# Mutating a minibinder against an archaeal mannose-6-phosphate isomerase type II C-terminal domain-containing protein

Target sequence: MSENIHKIWGERRRILLNDKVEIDLLYLKKNCFCSTHTHKFKENKFIVILGKIIIDTEFDSIMLTKNNSWIVSPPLKHRFYAIEDSVMIECASVRKGNIDENDICREKQGGRMIKGKEYTLEQLREKGMLGL

Starting binder: MRLPEENLRRLREQFRELMRRRGEEVSEEELERVMEELRELDPGEVHRAFEKVVEFLRKAGVSLHDILTALFNLAFALAMPPEEFQEVMERYR

Predicted structure:
Amino acid sequence: MSENIHKIWGERRRILLNDKVEIDLLYLKKNCFCSTHTHKFKENKFIVILGKIIIDTEFDSIMLTKNNSWIVSPPLKHRFYAIEDSVMIECASVRKGNIDENDICREKQGGRMIKGKEYTLEQLREKGMLGL
Amino acid sequence: MRLPEENLRRLREQFRELMRRRGEEVSEEELERVMEELRELDPGEVHRAFEKVVEFLRKAGVSLHDILTALFNLAFALAMPPEEFQEVMERYR
């Protein structure tokens, strides 16, 4: 069992990684969101165990609660946003080649919603708001 | 899912550490609310989530060994009671 990876939005725990798939368990803090990003090869399936998540894409916003799942296929730009404290499984696979940790292109950092306004990690750091 | 108190204590510490690392004051009320929701999860809902993971892994051509490894790791991370985990494992043997 690998250690958790800490993010502005929560924690990521690696469950399984091999050449074909990456399975992670995500602990998401309410009102936090990951980077807006795309993958060239990875397709993601999000499976919510607890809480309430929005998957924002270029075209739609999809709300997921427990027992809901959704697939985001490359190269669709997306992010997840936690409306409530949540626990979610993220499953990734590739049709060709191998899983590559560098298969990600980030357009905007993740961050937090505070009093109705979104702040990126950089903005929180610059404004001294990381403790919020 | 009716998690043993020891397992719930571990999950509680994971969430508390998350709050601390973000520099937030730890709200014991928020933490207790999350823990209560976890305690009240229906075992069938967790099994359904695991079924979706198995389906995903089988479609990706992952070996039975790796599928069972993923299930072990998920159950441990979610602090699933041993008796419920054993039931899940029997389902996928």

All structures and binding changes here were computed, not measured.

## Step 1

Arg22 to Lys and Leu57 to Phe left predicted affinity about where it was, so the starting binder remained the parent, the design on which new mutations were made. Arg22, in the loop after helix 1, had hydrogen-bonded through backbone with target Arg112 despite their like charges; Lys lay against target His6 and bonded to the backbone of Lys7 instead. In helix 3, Phe57 kept leucine's contacts with target Val21 and Ile23 and also reached Cys91 and Ser93. Binder Asp66 and Ala70 lost their packing on target Leu16, however, so gains and losses may have cancelled.

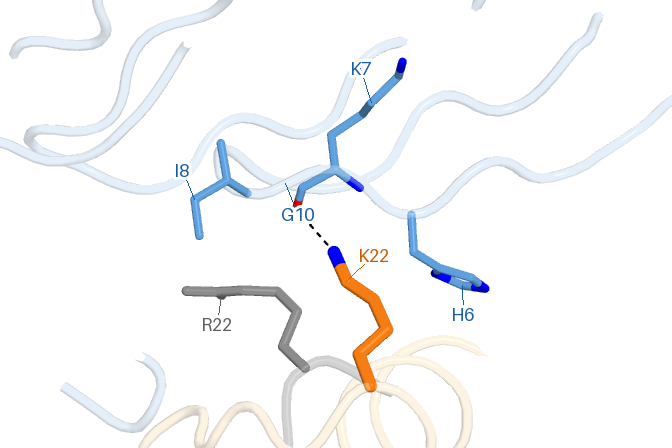
Arg22 to Lys near target His6 and Lys7, with the old side chain gray, the new one orange and target residues blue. Throughout, dashed lines are the polar contacts of just the one model drawn; the description keeps to bonds found in a majority of the models.

## Step 2

Against the parent, Gln14 to Ile, Leu57 to Val and Ala70 to Val were predicted to give a far poorer binder. Gln14 had only grazed the target, but Leu57 had covered target Val21 and Ile23, and Ala70, in helix 4, had rested on target Leu16. No reliable complex emerged. Valine might underfill the first site and crowd the second, and its branched side chain suits helices poorly.

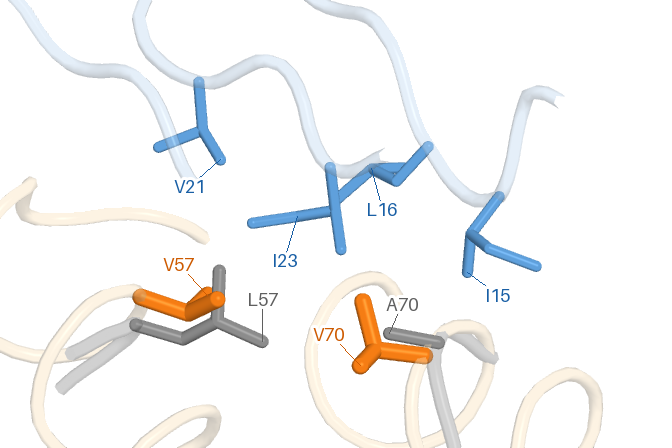
Ala70 to Val and Leu57 to Val, with target Ile15, Leu16, Val21 and Ile23.

## Step 3

Arg22 to Gln with Glu24 to His ranked below the parent in predicted binding. These loop residues had engaged target Arg112 and formed a salt bridge with target Lys29, respectively. Neither replacement held a steady contact, and the binder shifted. Losing the acid opposite Lys29 was a plausible cost, though it was not tested alone.

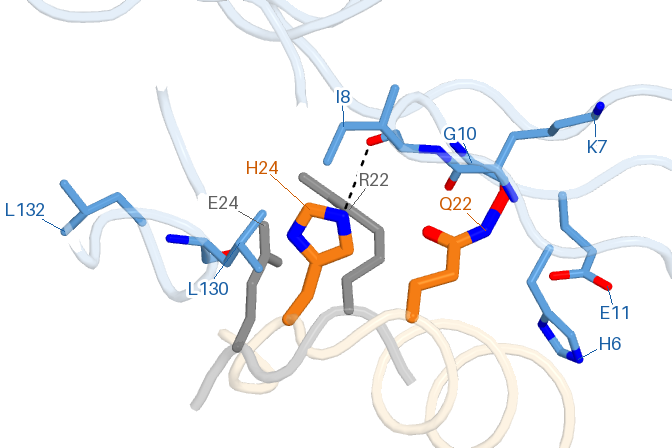
Arg22 to Gln and Glu24 to His, overlaid on the new pose near target His6, Lys7 and Glu11.

## Step 4

Arg22 to Met, Glu45 to Asn and Leu74 to Thr made predicted binding much weaker. The binder could not be placed with confidence. Besides Arg22's contact, the mutations put at risk the salt bridge from Glu45 in helix 3 to target Lys66, and the packing of Leu74 in helix 4 on target Ile15 and Ile89. Threonine, small and polar, would probably cover those isoleucines poorly.

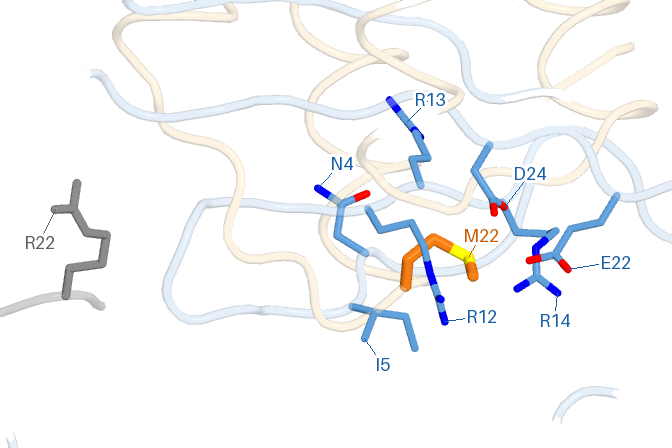
Arg22 to Met, laid onto the parent's pose, with target Arg12, Arg13 and Arg14.

## Step 5

With Met19 to Asp, Arg21 to His and Asn73 to Tyr in place, predicted binding fell. Asp19 turned a glancing contact with target Lys29 into a salt bridge. But His21 and Tyr73, while still touching target His6 and Ile15 respectively, lost the hydrogen bonds their predecessors had made there, and binder Asp66 lost its bond to target Asn18. Asparagine's compact amide suits the exposed backbone of a strand, and the new charge pair apparently did not repay these losses.

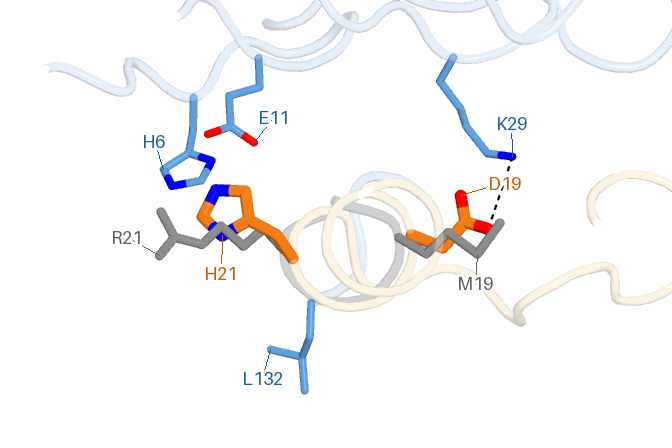
Arg21 to His and Met19 to Asp, with target His6, Glu11 and Lys29.

## Step 6

Arg22 to Asp, Leu41 to Trp and Arg48 to Ala left predicted affinity essentially as it was. Asp22 gave up the contact with target Arg112, and Ala48 a marginal one with target Asn67. Trp41, in helix 2, reached target Ile49, which leucine had only brushed. Arg22 thus looked dispensable, unless the added packing masked its loss.

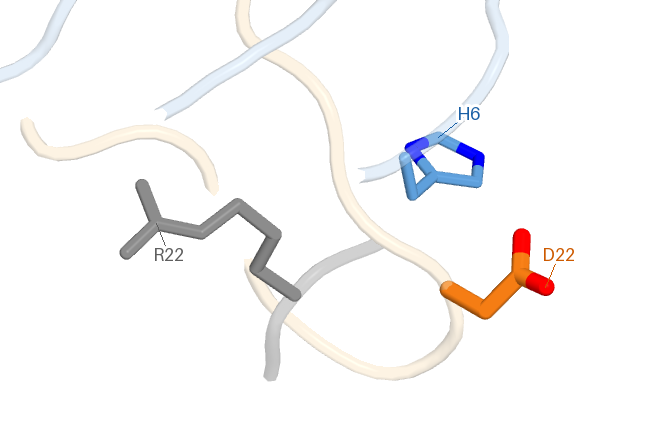
Arg22 to Asp, overlaid on the new pose beside target His6.

## Step 7

Against the parent, Lys52 to Val, Leu78 to Ile and Pro82 to Asn were predicted to give a better binder, which became the new parent. Val52 kept the packing on target Ile47 and added Lys45, but lost lysine's hydrogen bond to the backbone of target Asn67. Ile78 covered target Leu25 and Ile49 as leucine had. In helix 5, where proline had made no steady contact, Asn82 hydrogen-bonded to target Asn4 and Glu11. The pose shifted, and binder Met80 gained a backbone bond with target Arg13. The new polar contacts could explain the gain, although no mutation was isolated.

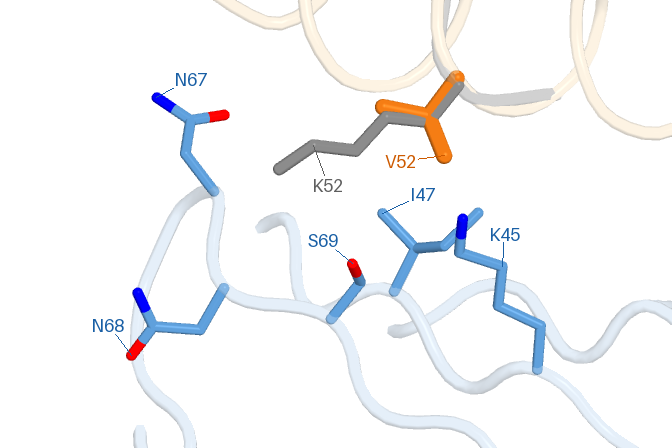
Lys52 to Val among target Lys45, Ile47 and Asn67.

## Step 8

Glu45 to Pro with Leu74 to Val ranked far below the parent in predicted binding. No trustworthy pose was found. Glu45 by now only skimmed target Asn67, but proline could have disturbed helix 3. Leu74 had spanned target Ile15, Leu25 and Ile89, a hydrophobic patch that the shorter valine may have been unable to fill.

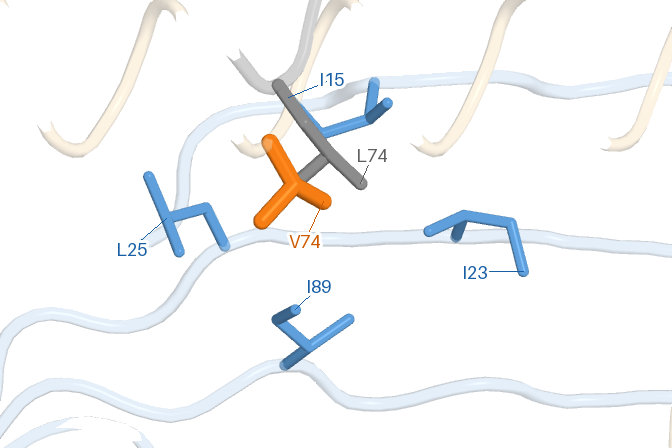
Leu74 to Val, laid onto the parent's pose, with target Ile15, Leu25 and Ile89.

## Step 9

Val52 to Lys and Gln86 to Glu made predicted binding stronger, and both were carried forward. The restored lysine still packed on target Ile47 and recovered its bond to the Asn67 backbone; its long aliphatic stem and terminal amine suit a site needing both. Position 86 had no steady contact before or after. This suggested that step 7 had gained despite Val52, though an indirect effect of Glu86 could not be excluded.

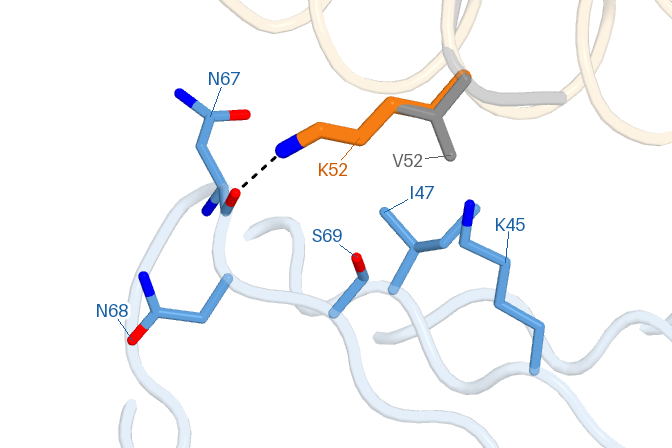
Val52 to Lys, with target Lys45, Ile47 and Asn67.

## Step 10

With Gly44 to Glu, Glu45 to His and Val88 to Lys in place, predicted binding dropped. Glu44 lost glycine's faint contact with target Lys66, while His45 packed on that lysine more than glutamate had. Lys88 added a salt bridge to its predecessor's contact with target Asp85. Binder Phe56 slipped off target Val21, but the contacts did not clearly explain the decline.

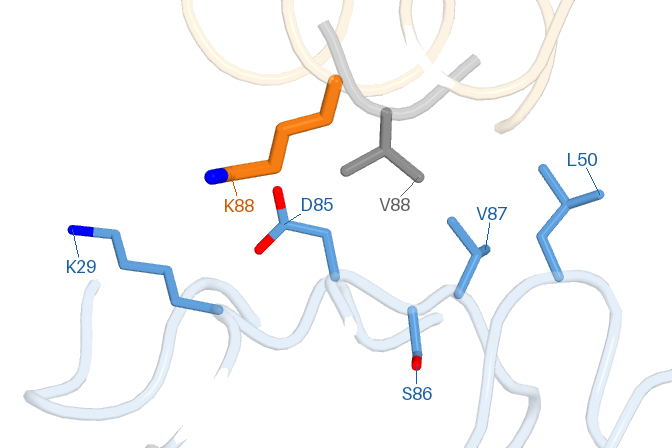
Val88 to Lys near target Asp85, Ser86 and Val87.

## Step 11

Val62 to Tyr, Glu84 to Pro and Phe85 to Leu sharply weakened predicted affinity. The complex had no dependable pose. Val62, in the loop after helix 3, had rested on target Val21, and Phe85 on target Tyr27. Replacing Glu84 removed a like charge near target Glu11, but proline may have distorted helix 5, while tyrosine could have crowded one contact and leucine thinned the other.

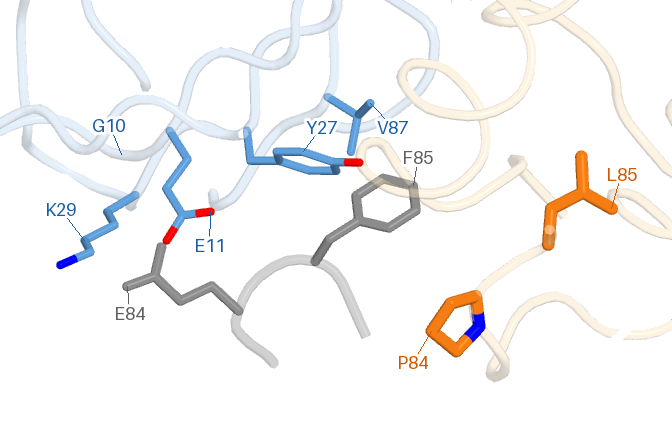
Glu84 to Pro and Phe85 to Leu, laid onto the parent's pose, with target Glu11 and Tyr27.

## Step 12

Against the parent, Glu45 to Ala, Ala49 to Leu and Leu74 to Val were predicted to leave a much poorer binder. Its placement was again uncertain. Glu45 had been marginal, and Ala49 had lightly touched target Ile47, Ile49, Asn67 and Ile89, perhaps leaving no room for leucine. Val74 had now accompanied two large losses, pointing to the packing on target Ile15 and Ile89, although position 45 changed both times too.

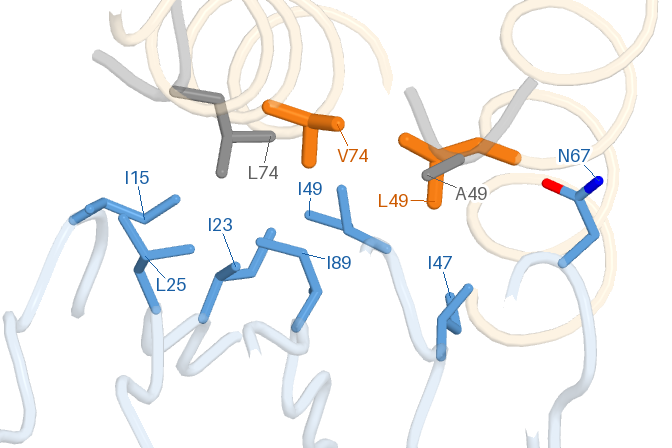
Ala49 to Leu and Leu74 to Val, with target Ile15, Ile47, Ile49 and Ile89.

## Step 13

Ala70 to Leu with Arg91 to Tyr ranked well below the parent in predicted binding. No convincing complex formed. Tyrosine could not replace Arg91's salt bridge to target Asp85. As in step 2, a larger residue at position 70 came with a collapse, consistent with limited space against target Leu16.

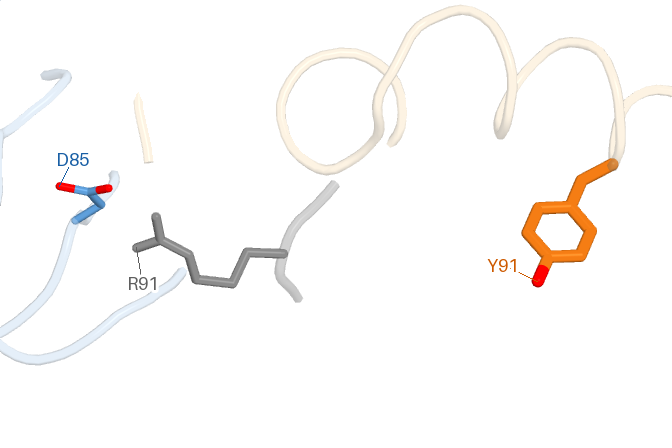
Arg91 to Tyr, laid onto the parent's pose beside target Asp85.

## Step 14

Arg48 to Gln, Asn82 to Arg and Glu84 to Trp made predicted binding far weaker. Gln48 still packed on target Asn67. Arg82 lost asparagine's hydrogen bond to target Glu11 and found no steady partner, despite its complementary charge. Trp84 removed the like charge near Glu11 but only grazed target Asn4. The lost bond was the clearest suspect, though it seemed small for such a drop.

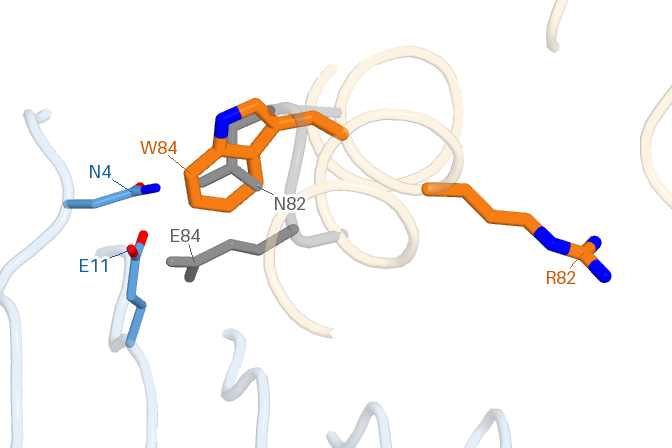
Glu84 to Trp and Asn82 to Arg, overlaid on the new pose with target Asn4 and Glu11.

## Step 15

With Leu74 to Asn and Asn82 to Leu in place, predicted binding fell steeply. No pose was reliable. The exchange probably mismatched both sites, offering a polar amide to target Ile15 and Ile89 and a side chain unable to hydrogen-bond to target Glu11.

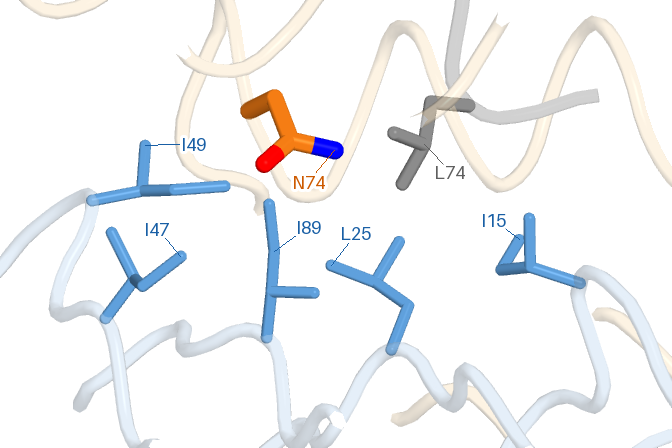
Leu74 to Asn, laid onto the parent's pose, with target Ile15, Leu25 and Ile89.

## Step 16

Asp42 to Leu, Lys59 to Glu and Met89 to Arg improved predicted affinity, giving a new parent. Positions 42 and 59 made no steady target contact in either form. Met89, in helix 5, had just brushed target Leu50, whereas arginine hydrogen-bonded to the backbone of target Arg14. As the pose shifted, binder Arg48 gained a bond to target Asn67, Ala49 packed on target Ile49, and Glu84 moved away from target Glu11. Arg89 was the only replacement with a direct contact, but the gain belonged to the set.

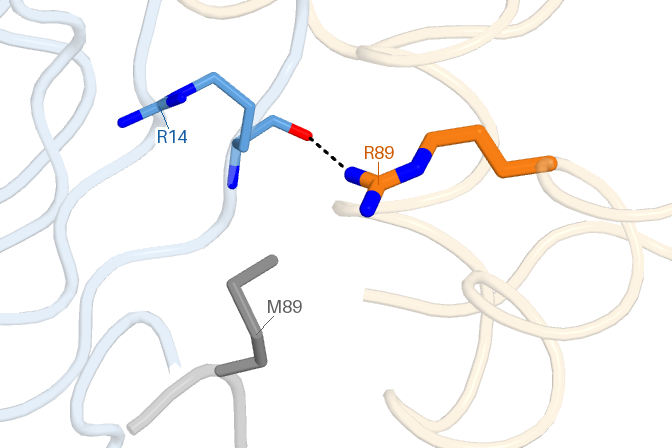
Met89 to Arg, overlaid on the new pose beside target Arg14.

## Step 17

Against the parent, Arg48 to Val and Leu74 to Lys were predicted to yield a far poorer binder. It could not be confidently positioned. Valine could not supply Arg48's side-chain bonding to target Asn67, and lysine would presumably bury a charge against target Ile15 and Ile89.

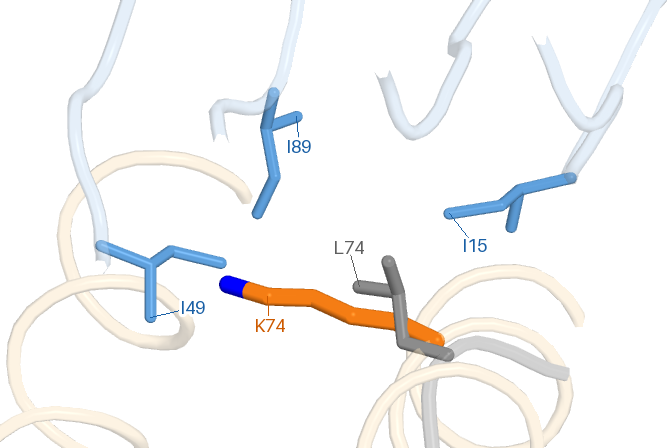
Leu74 to Lys, with target Ile15, Ile49 and Ile89.

## Step 18

Val62 to Ala, Leu74 to Ile and Ala77 to Val ranked below the parent in predicted binding. Ala62 no longer reached target Val21, while Ile74 kept both of leucine's contacts. Val77 packed on target Arg13, Leu25 and Tyr27 but lost alanine's backbone hydrogen bonds with Arg13 and Tyr27, perhaps because its bulk held helix 4 away. The pose shifted, costing binder Lys52 its bond to target Asn67 and Phe56 its contact with target Val21.

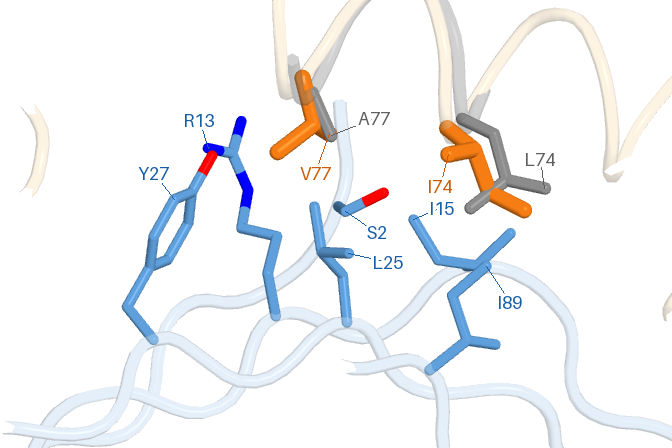
Ala77 to Val and Leu74 to Ile, with target Arg13, Ile15, Tyr27 and Ile89.

## The resulting design

The design from step 16 was the best overall, with a confident modelled interface and predicted binding far above the start. It carried Asp42 to Leu, Lys59 to Glu, Leu78 to Ile, Pro82 to Asn, Gln86 to Glu and Met89 to Arg.

Final binder: MRLPEENLRRLREQFRELMRRRGEEVSEEELERVMEELRELLPGEVHRAFEKVVEFLREAGVSLHDILTALFNLAFAIAMPNEEFEEVRERYR

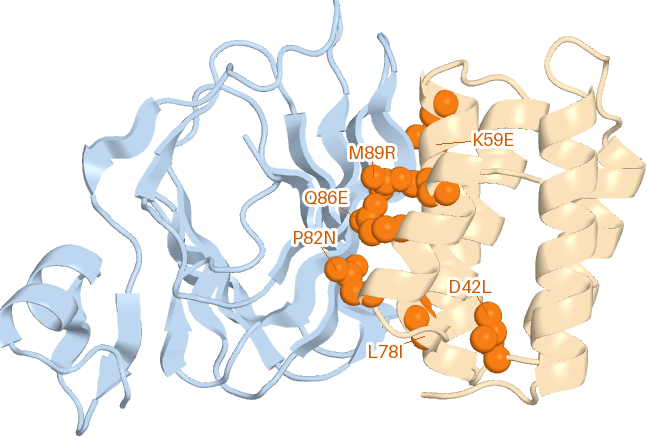
The final complex, with the target pale blue, the binder pale orange and side chains that differ from the start as orange spheres.

## What this target wants

The predictions favored hydrophobic residues from helices 3 and 4 lying across the target's strands: Phe56 over target Val21, Ile23 and Cys91, Val53 on target Ile89, Leu57 and Val62 around target Val21, and Ile78 on target Leu25. Leucine was favored at position 74, against target Ile15 and Ile89. Every variant with a smaller or polar residue there lost its pose, and only isoleucine kept the contacts. Alanine was favored at 49, 70 and 77, where space appeared tight.

Around this core, the predictions favored hydrogen bonds, often to target backbone: Arg48 and Lys52 to Asn67, Asn73 to Ile15, and Arg89 to Arg14. Asparagine was also preferred at 82, though it finished against target Arg13 rather than bonded to Glu11.

Since mutations always came in groups, these preferences are inferences. They argue against charge or polarity in the core, bulk at the close-fitting alanines, new prolines in helices, and trading established hydrogen bonds for a peripheral salt bridge.